# Side-chain swaps in a nanobody directed at ribosomal protein S26e

The site on 30S ribosomal protein S26e from Bastillevirinae posed a problem of mixed chemistry. A binder had to accommodate a helix bearing lysines beside aromatic and aliphatic groups, strands combining hydrophobic and acidic side chains, and a loop of small residues. All structures and outcomes described here were computed, and none was measured.

Target sequence: MQSKQQVLKKRKYLFSIAKTRNSFNKGDKRVHTPRICSACGRALAEFSPDKQKYVTAVTHFHCKIESYVSLNVCKDVQSCYRYLKKKGELEDGNGG

Starting nanobody (VHH): EVQLVESGGGVVQPGGSLRLSCAASGFILLIYNLYWYRQAAGIERELIASIELGVDPKYVDSVKGRFTISRDNSENTMYLQMNSLRAEDTGLYYCARSRLGSSSPSPGDLYWGQGTLVTVSS

Predicted starting complex, target first:
């Protein structure tokens, strides 16, 4: 269970350790592996059986930390909130 | 393969110090929530310290002021510095990490190391 404020702090931390931040819009085919949001756990890239390849399912930032180390984060924090709420893992606003 | 390997356990006298290490392979530590648990004989595992993303380290009351959790990203290793050790600190110490993006510290939701034994006795 997480508050919105905890999600924001996690996102800020993840962006702060990133050297670069590149946007991948939904439908972007540059993805070749599963991607998961490091802040909320939402699947960001999924294998498409019809296309036999991965496709970006959720608009996100792909962030490089080192030359060969990266992370991914939902572009819009509301995407994180909606996913966590749907899973029952987001605290109501009174928990603040 | 994801692996966590604890080391640094041993036998120490009360009041002594130990530093435990948790070396990670198959993933990078800095984007996961990280935990230390301990387990005394016949008791369930107890969460004792955590480093969560964007959050100051947290400790259970019984170890506050005595134990310090930290990590070294260049070595992909987490540490637990244990000072002023007491007999009740004896047990098997485990490191664990979360699933990516998860905030759950529940034992069933974590990836575990094998444990390292700490014995505090005179």

Numbering runs sequentially along each chain and follows no antibody scheme. Every swap was made in the binder, and each trial was compared with the baseline, the best design up to that point.

## 1. I31L

I31L in CDR1 was predicted to be deleterious. Isoleucine grazed target I17, I65, S70 and L71, and leucine made similarly faint contact, with V69 replacing S70. This small difference did not explain the outcome, and I31 was kept.

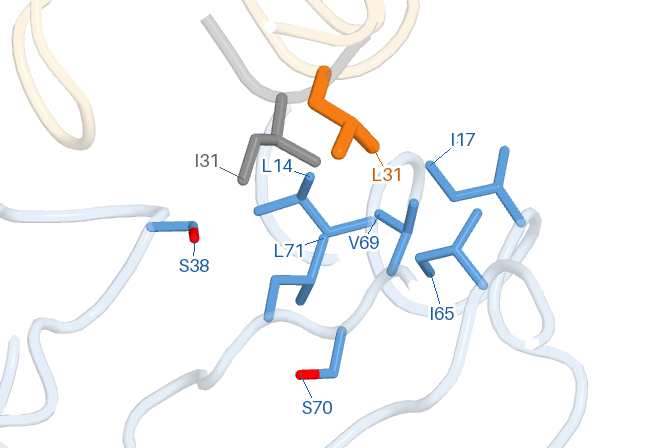
I31L beside target L14, I17, S38, I65 and V69 to L71, with the old side chain gray, the new one orange and target residues blue. In every panel, a dashed line is a polar contact in that particular model; the text counts only contacts that most of the models share.

## 2. G101Y

In CDR3, G101Y was predicted to be deleterious. Glycine lay lightly against target K10 and the loop from C37 to G41, whereas tyrosine packed against I36, C40 and G41. Added packing did not help, suggesting that a small or flexible residue suited this loop better.

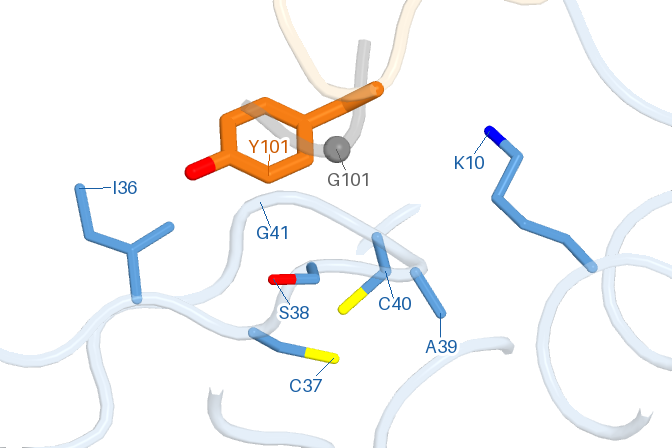
G101Y with target K10 and I36 to G41.

## 3. L53V

The CDR2 swap L53V had a deleterious predicted effect. Valine retained leucine's packing against target K10 and Y13 and added L14, but the hydrogen bond from the backbone of binder L30 to target Y13 disappeared. The shorter, β-branched side chain may have altered how the binder sat on the helix.

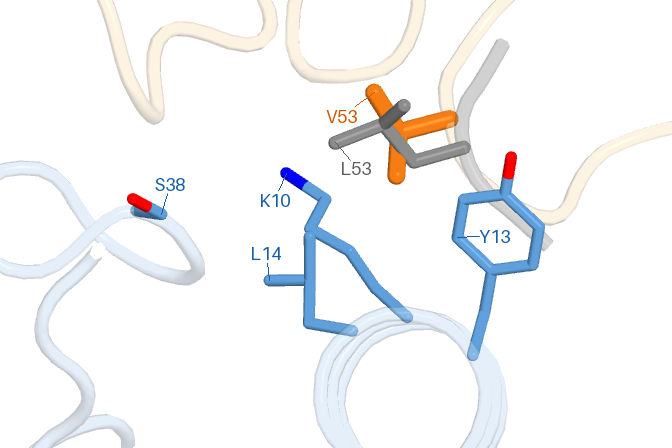
L53V with target K10, Y13, L14 and S38.

## 4. I28R

I28R in CDR1 was predicted to be beneficial and entered the baseline. Isoleucine had rested on target V69; arginine preserved that contact and formed a salt bridge with target E66. It probably suited this strand surface because its aliphatic stem could cover the valine while its charged tip reached the carboxylate.

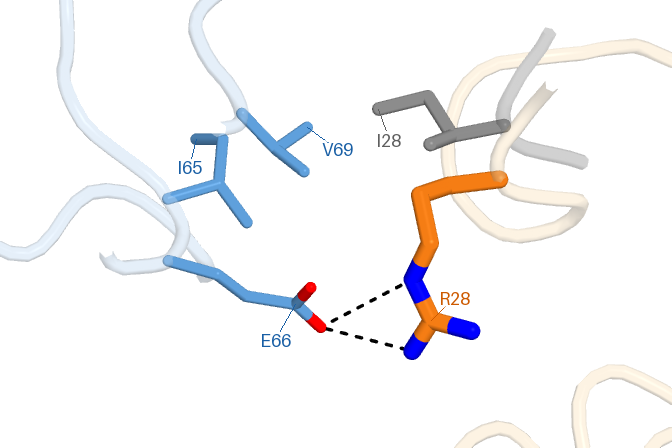
I28R with target I65, E66 and V69.

## 5. G101S + S102P

Together, the CDR3 swaps G101S + S102P were predicted to be deleterious. Glycine had skimmed target Q2, K10 and C37 to G41, but serine brushed only S38, while position 102 stayed in faint contact with K10. Binder I31 gained packing against target I65 and L71, and binder L100 lost its packing against S38. Both swaps restrict the backbone and may have reshaped CDR3, although their effects were not separated.

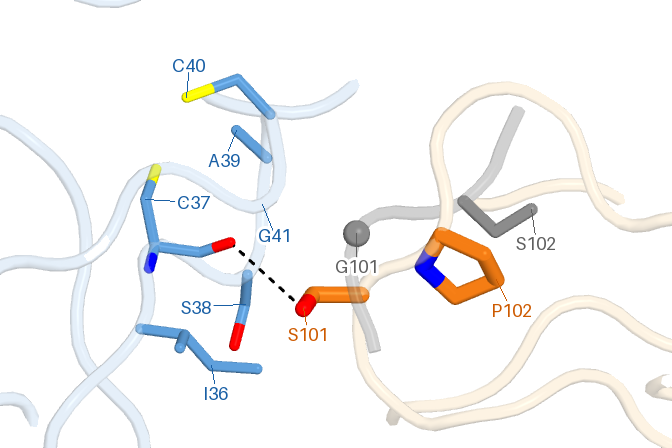
G101S + S102P with target I36 to G41.

## 6. I31T

The prediction for I31T in CDR1 was deleterious. Threonine packed against target L71, where isoleucine had only grazed I17 and L71, but binder L100 no longer packed against target S38. Since leucine had also fared worse, this position may have favored isoleucine's combination of β-branching and hydrophobicity.

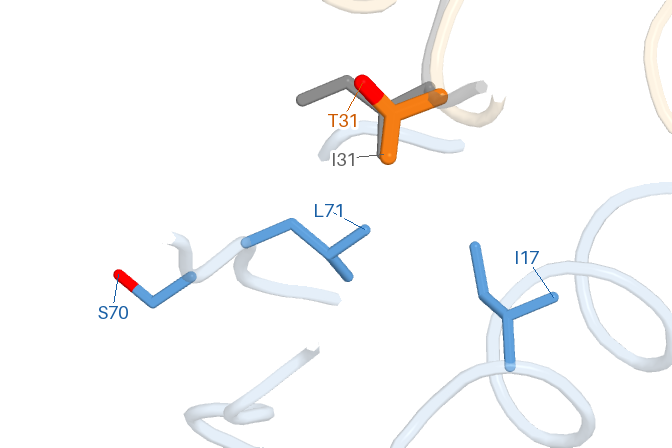
I31T with target I17, S70 and L71.

## 7. R28S + G101Q

R28S + G101Q, spanning CDR1 and CDR3, was predicted to be strongly deleterious. The variant could not be placed reliably on the target, so its contacts were unknown. Serine lacks the charge and reach with which arginine engaged target E66, and glutamine adds bulk near the target loop. Either swap could have been responsible.

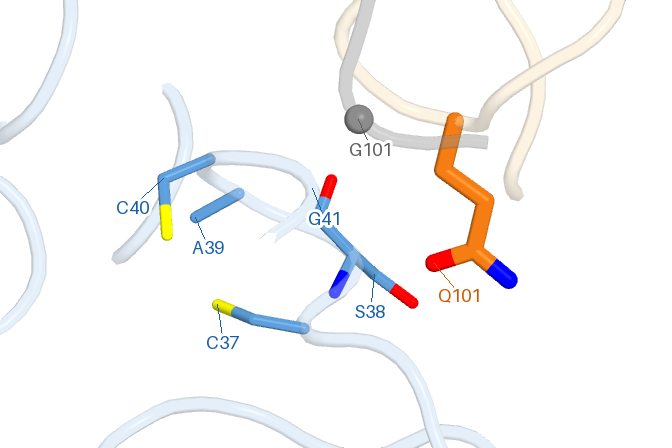
G101Q with target C37 to G41, the variant overlaid on the earlier design's pose.

## 8. P57L

A strongly deleterious effect was predicted for P57L in CDR2. Neither residue contacted the target consistently, yet the binder shifted position. Binder E52 gained a salt bridge with target K10, and binder V55 settled against K9 and K10. Meanwhile, binder R28, L100 and S103 lost their packing against target V69, S38 and Q2, respectively. Proline's rigid ring may have supported the interface indirectly by shaping CDR2.

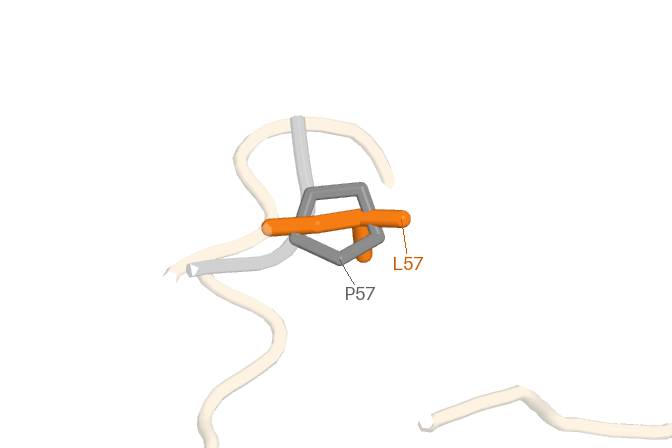
P57L, with the old binder overlaid on the new pose and no target residue close enough to draw.

## 9. R28F + G101F

Introducing aromatic rings into CDR1 and CDR3 with R28F + G101F was predicted to be strongly deleterious. No trustworthy binding arrangement emerged. Phenylalanine cannot reproduce the salt bridge to target E66, and a ring at binder position 101 had already been unfavorable alone, so both swaps plausibly contributed.

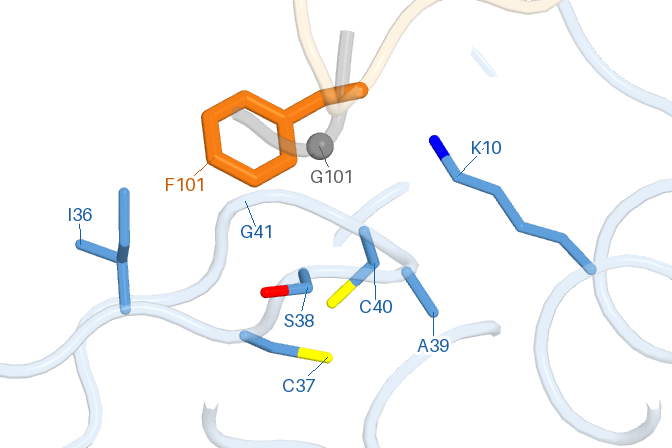
G101F with target K10 and I36 to G41.

## 10. S102N

S102N in CDR3 was predicted to be deleterious. Asparagine, like serine, made only glancing contact with target K10. Binder I31 gained packing against target L71, and binder S103 gained a hydrogen bond to K10, so the contacts left the decline unexplained.

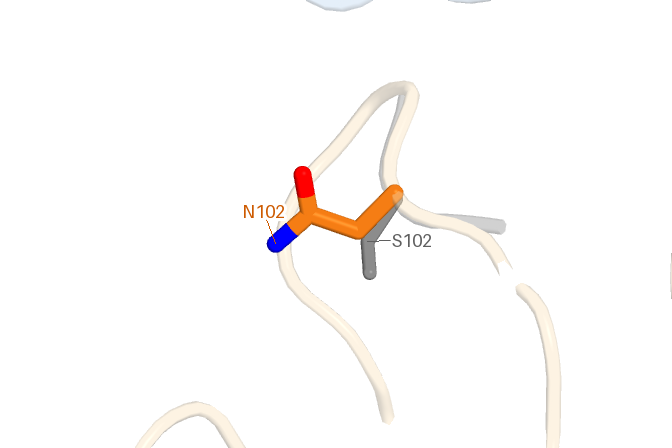
S102N, with no target residue close enough to draw.

## 11. S102Y

At the same position, S102Y was predicted to be deleterious. The larger ring still only brushed target K10, while binder I31 packed against target L71 and binder G101 formed a backbone-to-backbone hydrogen bond with target S38. These gains did not account for the result. Serine may have suited the conformation of CDR3 better than asparagine, tyrosine or proline.

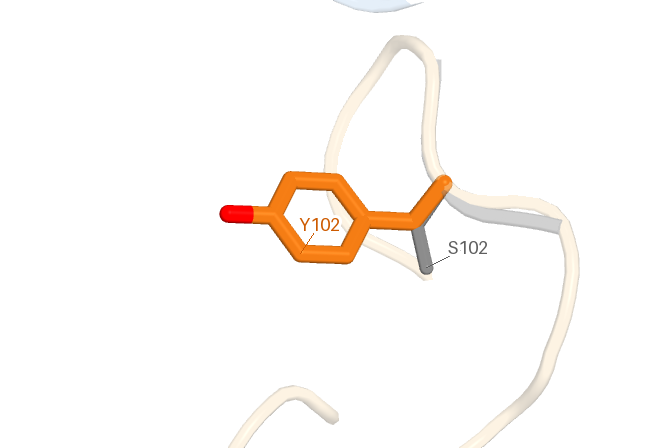
S102Y, with no target residue within drawing range.

## 12. L53I + L100R

The pair L53I + L100R was predicted to be strongly deleterious. In CDR2, isoleucine kept the contacts with target K10 and Y13 and added L14, as valine had. In CDR3, arginine exchanged leucine's packing against target I36 and S38 for a hydrogen bond to the backbone of target S70. Binder I31 also gained packing against target L71. Lost nonpolar contact at 100 and β-branching at 53 were both possible causes.

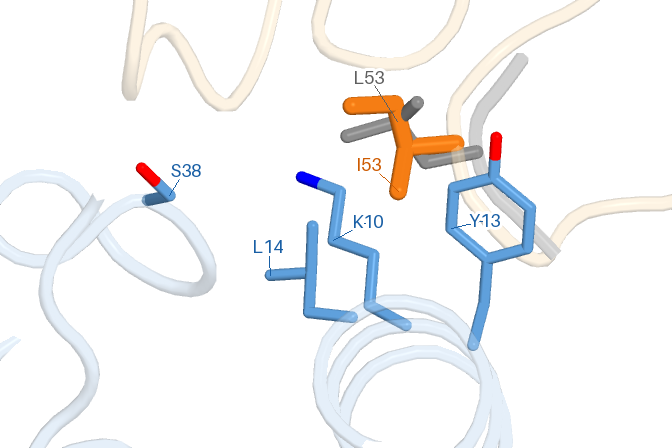
L53I with target K10, Y13, L14 and S38.

## 13. S98G

S98G in CDR3 was predicted to be beneficial and joined I28R in the baseline. Neither serine nor glycine held a persistent contact with the target. Elsewhere, binder I31 gained packing against target I65 and L71, and the backbones of binder G101 and target S38 became hydrogen-bonded. The binder's framework residue R71 lost its hydrogen bond to target Y13. Glycine may have let CDR3 settle with less strain, since similar contact gains had not been enough in earlier trials.

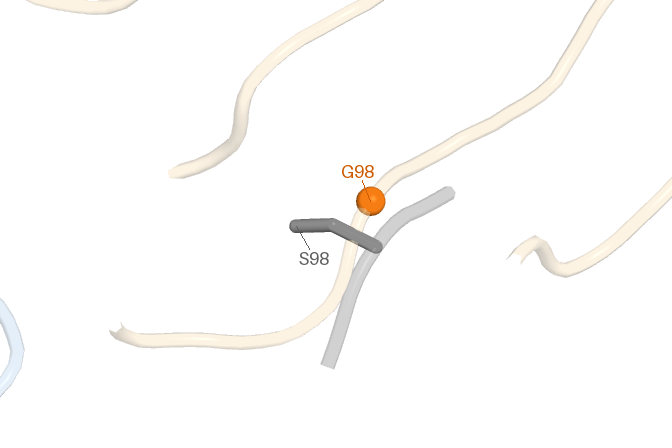
S98G, with no target residue near enough to show.

## 14. V55G + L100I

A beneficial effect was predicted for V55G + L100I, and both swaps were carried forward. Position 55 in CDR2 had no stable target contact before or after. In CDR3, the baseline's L100 lay against target I36, whereas I100 lay against S38. The backbone hydrogen bond of binder G101 moved from target S38 to G41, and binder S103 gained a hydrogen bond to target Q2.

Binder I31 lost its packing against target I65, and the backbone of binder S102 lost a hydrogen bond to target K10. CDR3 may have found a better alignment along the target loop, but neither swap could be credited alone.

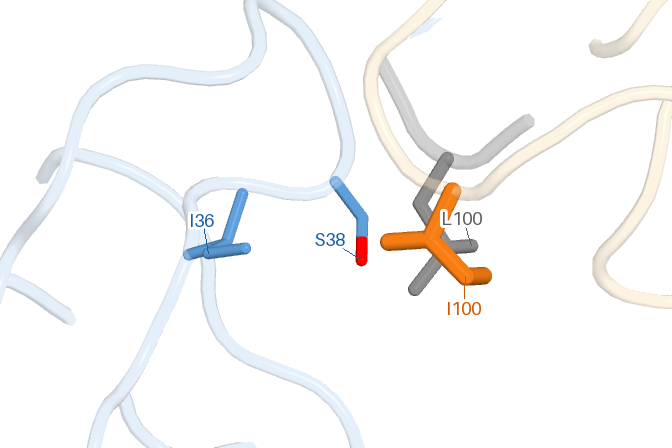
L100I with target I36 and S38.

## 15. G54E

G54E in CDR2 was predicted to be strongly deleterious. Glycine had lightly touched target K9 and Y13, and glutamate packed against K9 and K10. No salt bridge appeared despite the complementary charges. The cost may have come from partly burying a carboxylate or from losing a backbone conformation accessible to glycine.

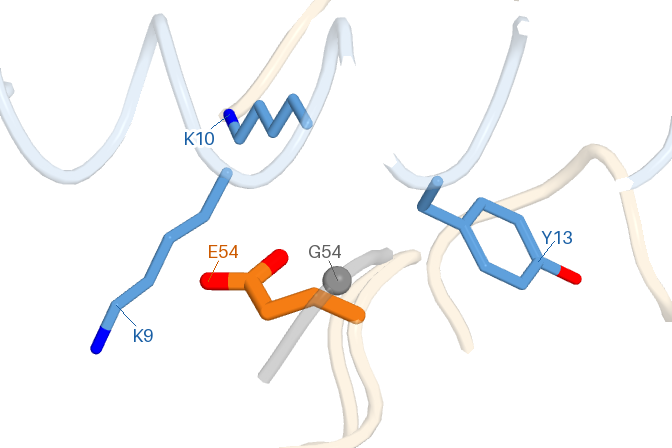
G54E with target K9, K10 and Y13.

## 16. L53G

Removing a CDR2 side chain with L53G was predicted to be strongly deleterious. Leucine's packing against target K10 and Y13 dwindled to a faint contact with Y13. Leucine probably supplied the nonpolar surface needed to cover the lysine stem and tyrosine ring.

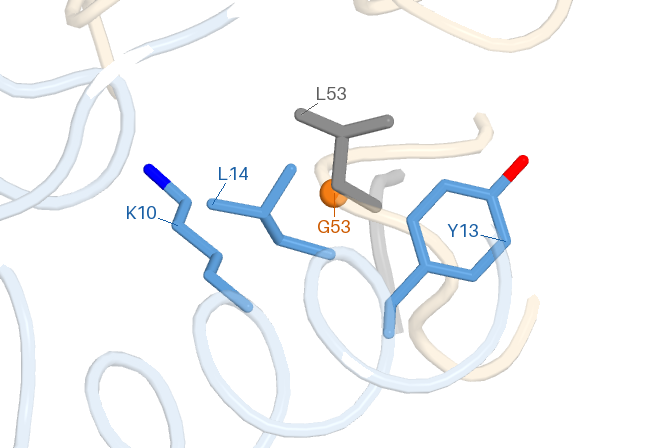
L53G with target K10, Y13 and L14.

## The resulting design and the target's preferences

The best design carried I28R + V55G + S98G + L100I. It was predicted to be far better than the starting nanobody, and its interface was modelled with confidence.

Final sequence: EVQLVESGGGVVQPGGSLRLSCAASGFRLLIYNLYWYRQAAGIERELIASIELGGDPKYVDSVKGRFTISRDNSENTMYLQMNSLRAEDTGLYYCARGRIGSSSPSPGDLYWGQGTLVTVSS

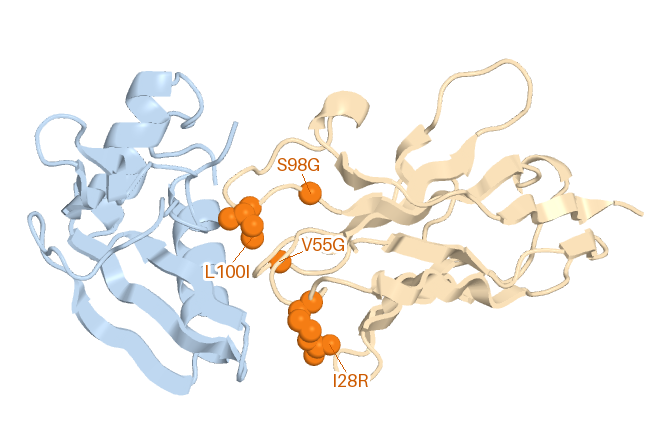
The whole final complex, with the target pale blue, the binder pale orange and side chains that differ from the start as orange spheres.

Against the target strands, the predictions favored a long, positively charged side chain at binder position 28, reaching target E66 and V69, and isoleucine at 31, resting on L71. Against the helix, they favored leucine at binder position 53, covering target K10 and Y13. Binder L30, which was never varied, packed against I17 and hydrogen-bonded through its backbone to Y13. In CDR3, aliphatic I100 met target S38, G101 bonded backbone to backbone with target G41, and the unvaried S103 hydrogen-bonded to target Q2.

Binder residues with little direct contact also mattered: the predictions favored glycine at 54 and 98, proline at 57 and serine at 102. They disfavored bulk at 101, shorter side chains at 53, glutamate at 54, and paired swaps that removed the charge at 28 or introduced one at 100.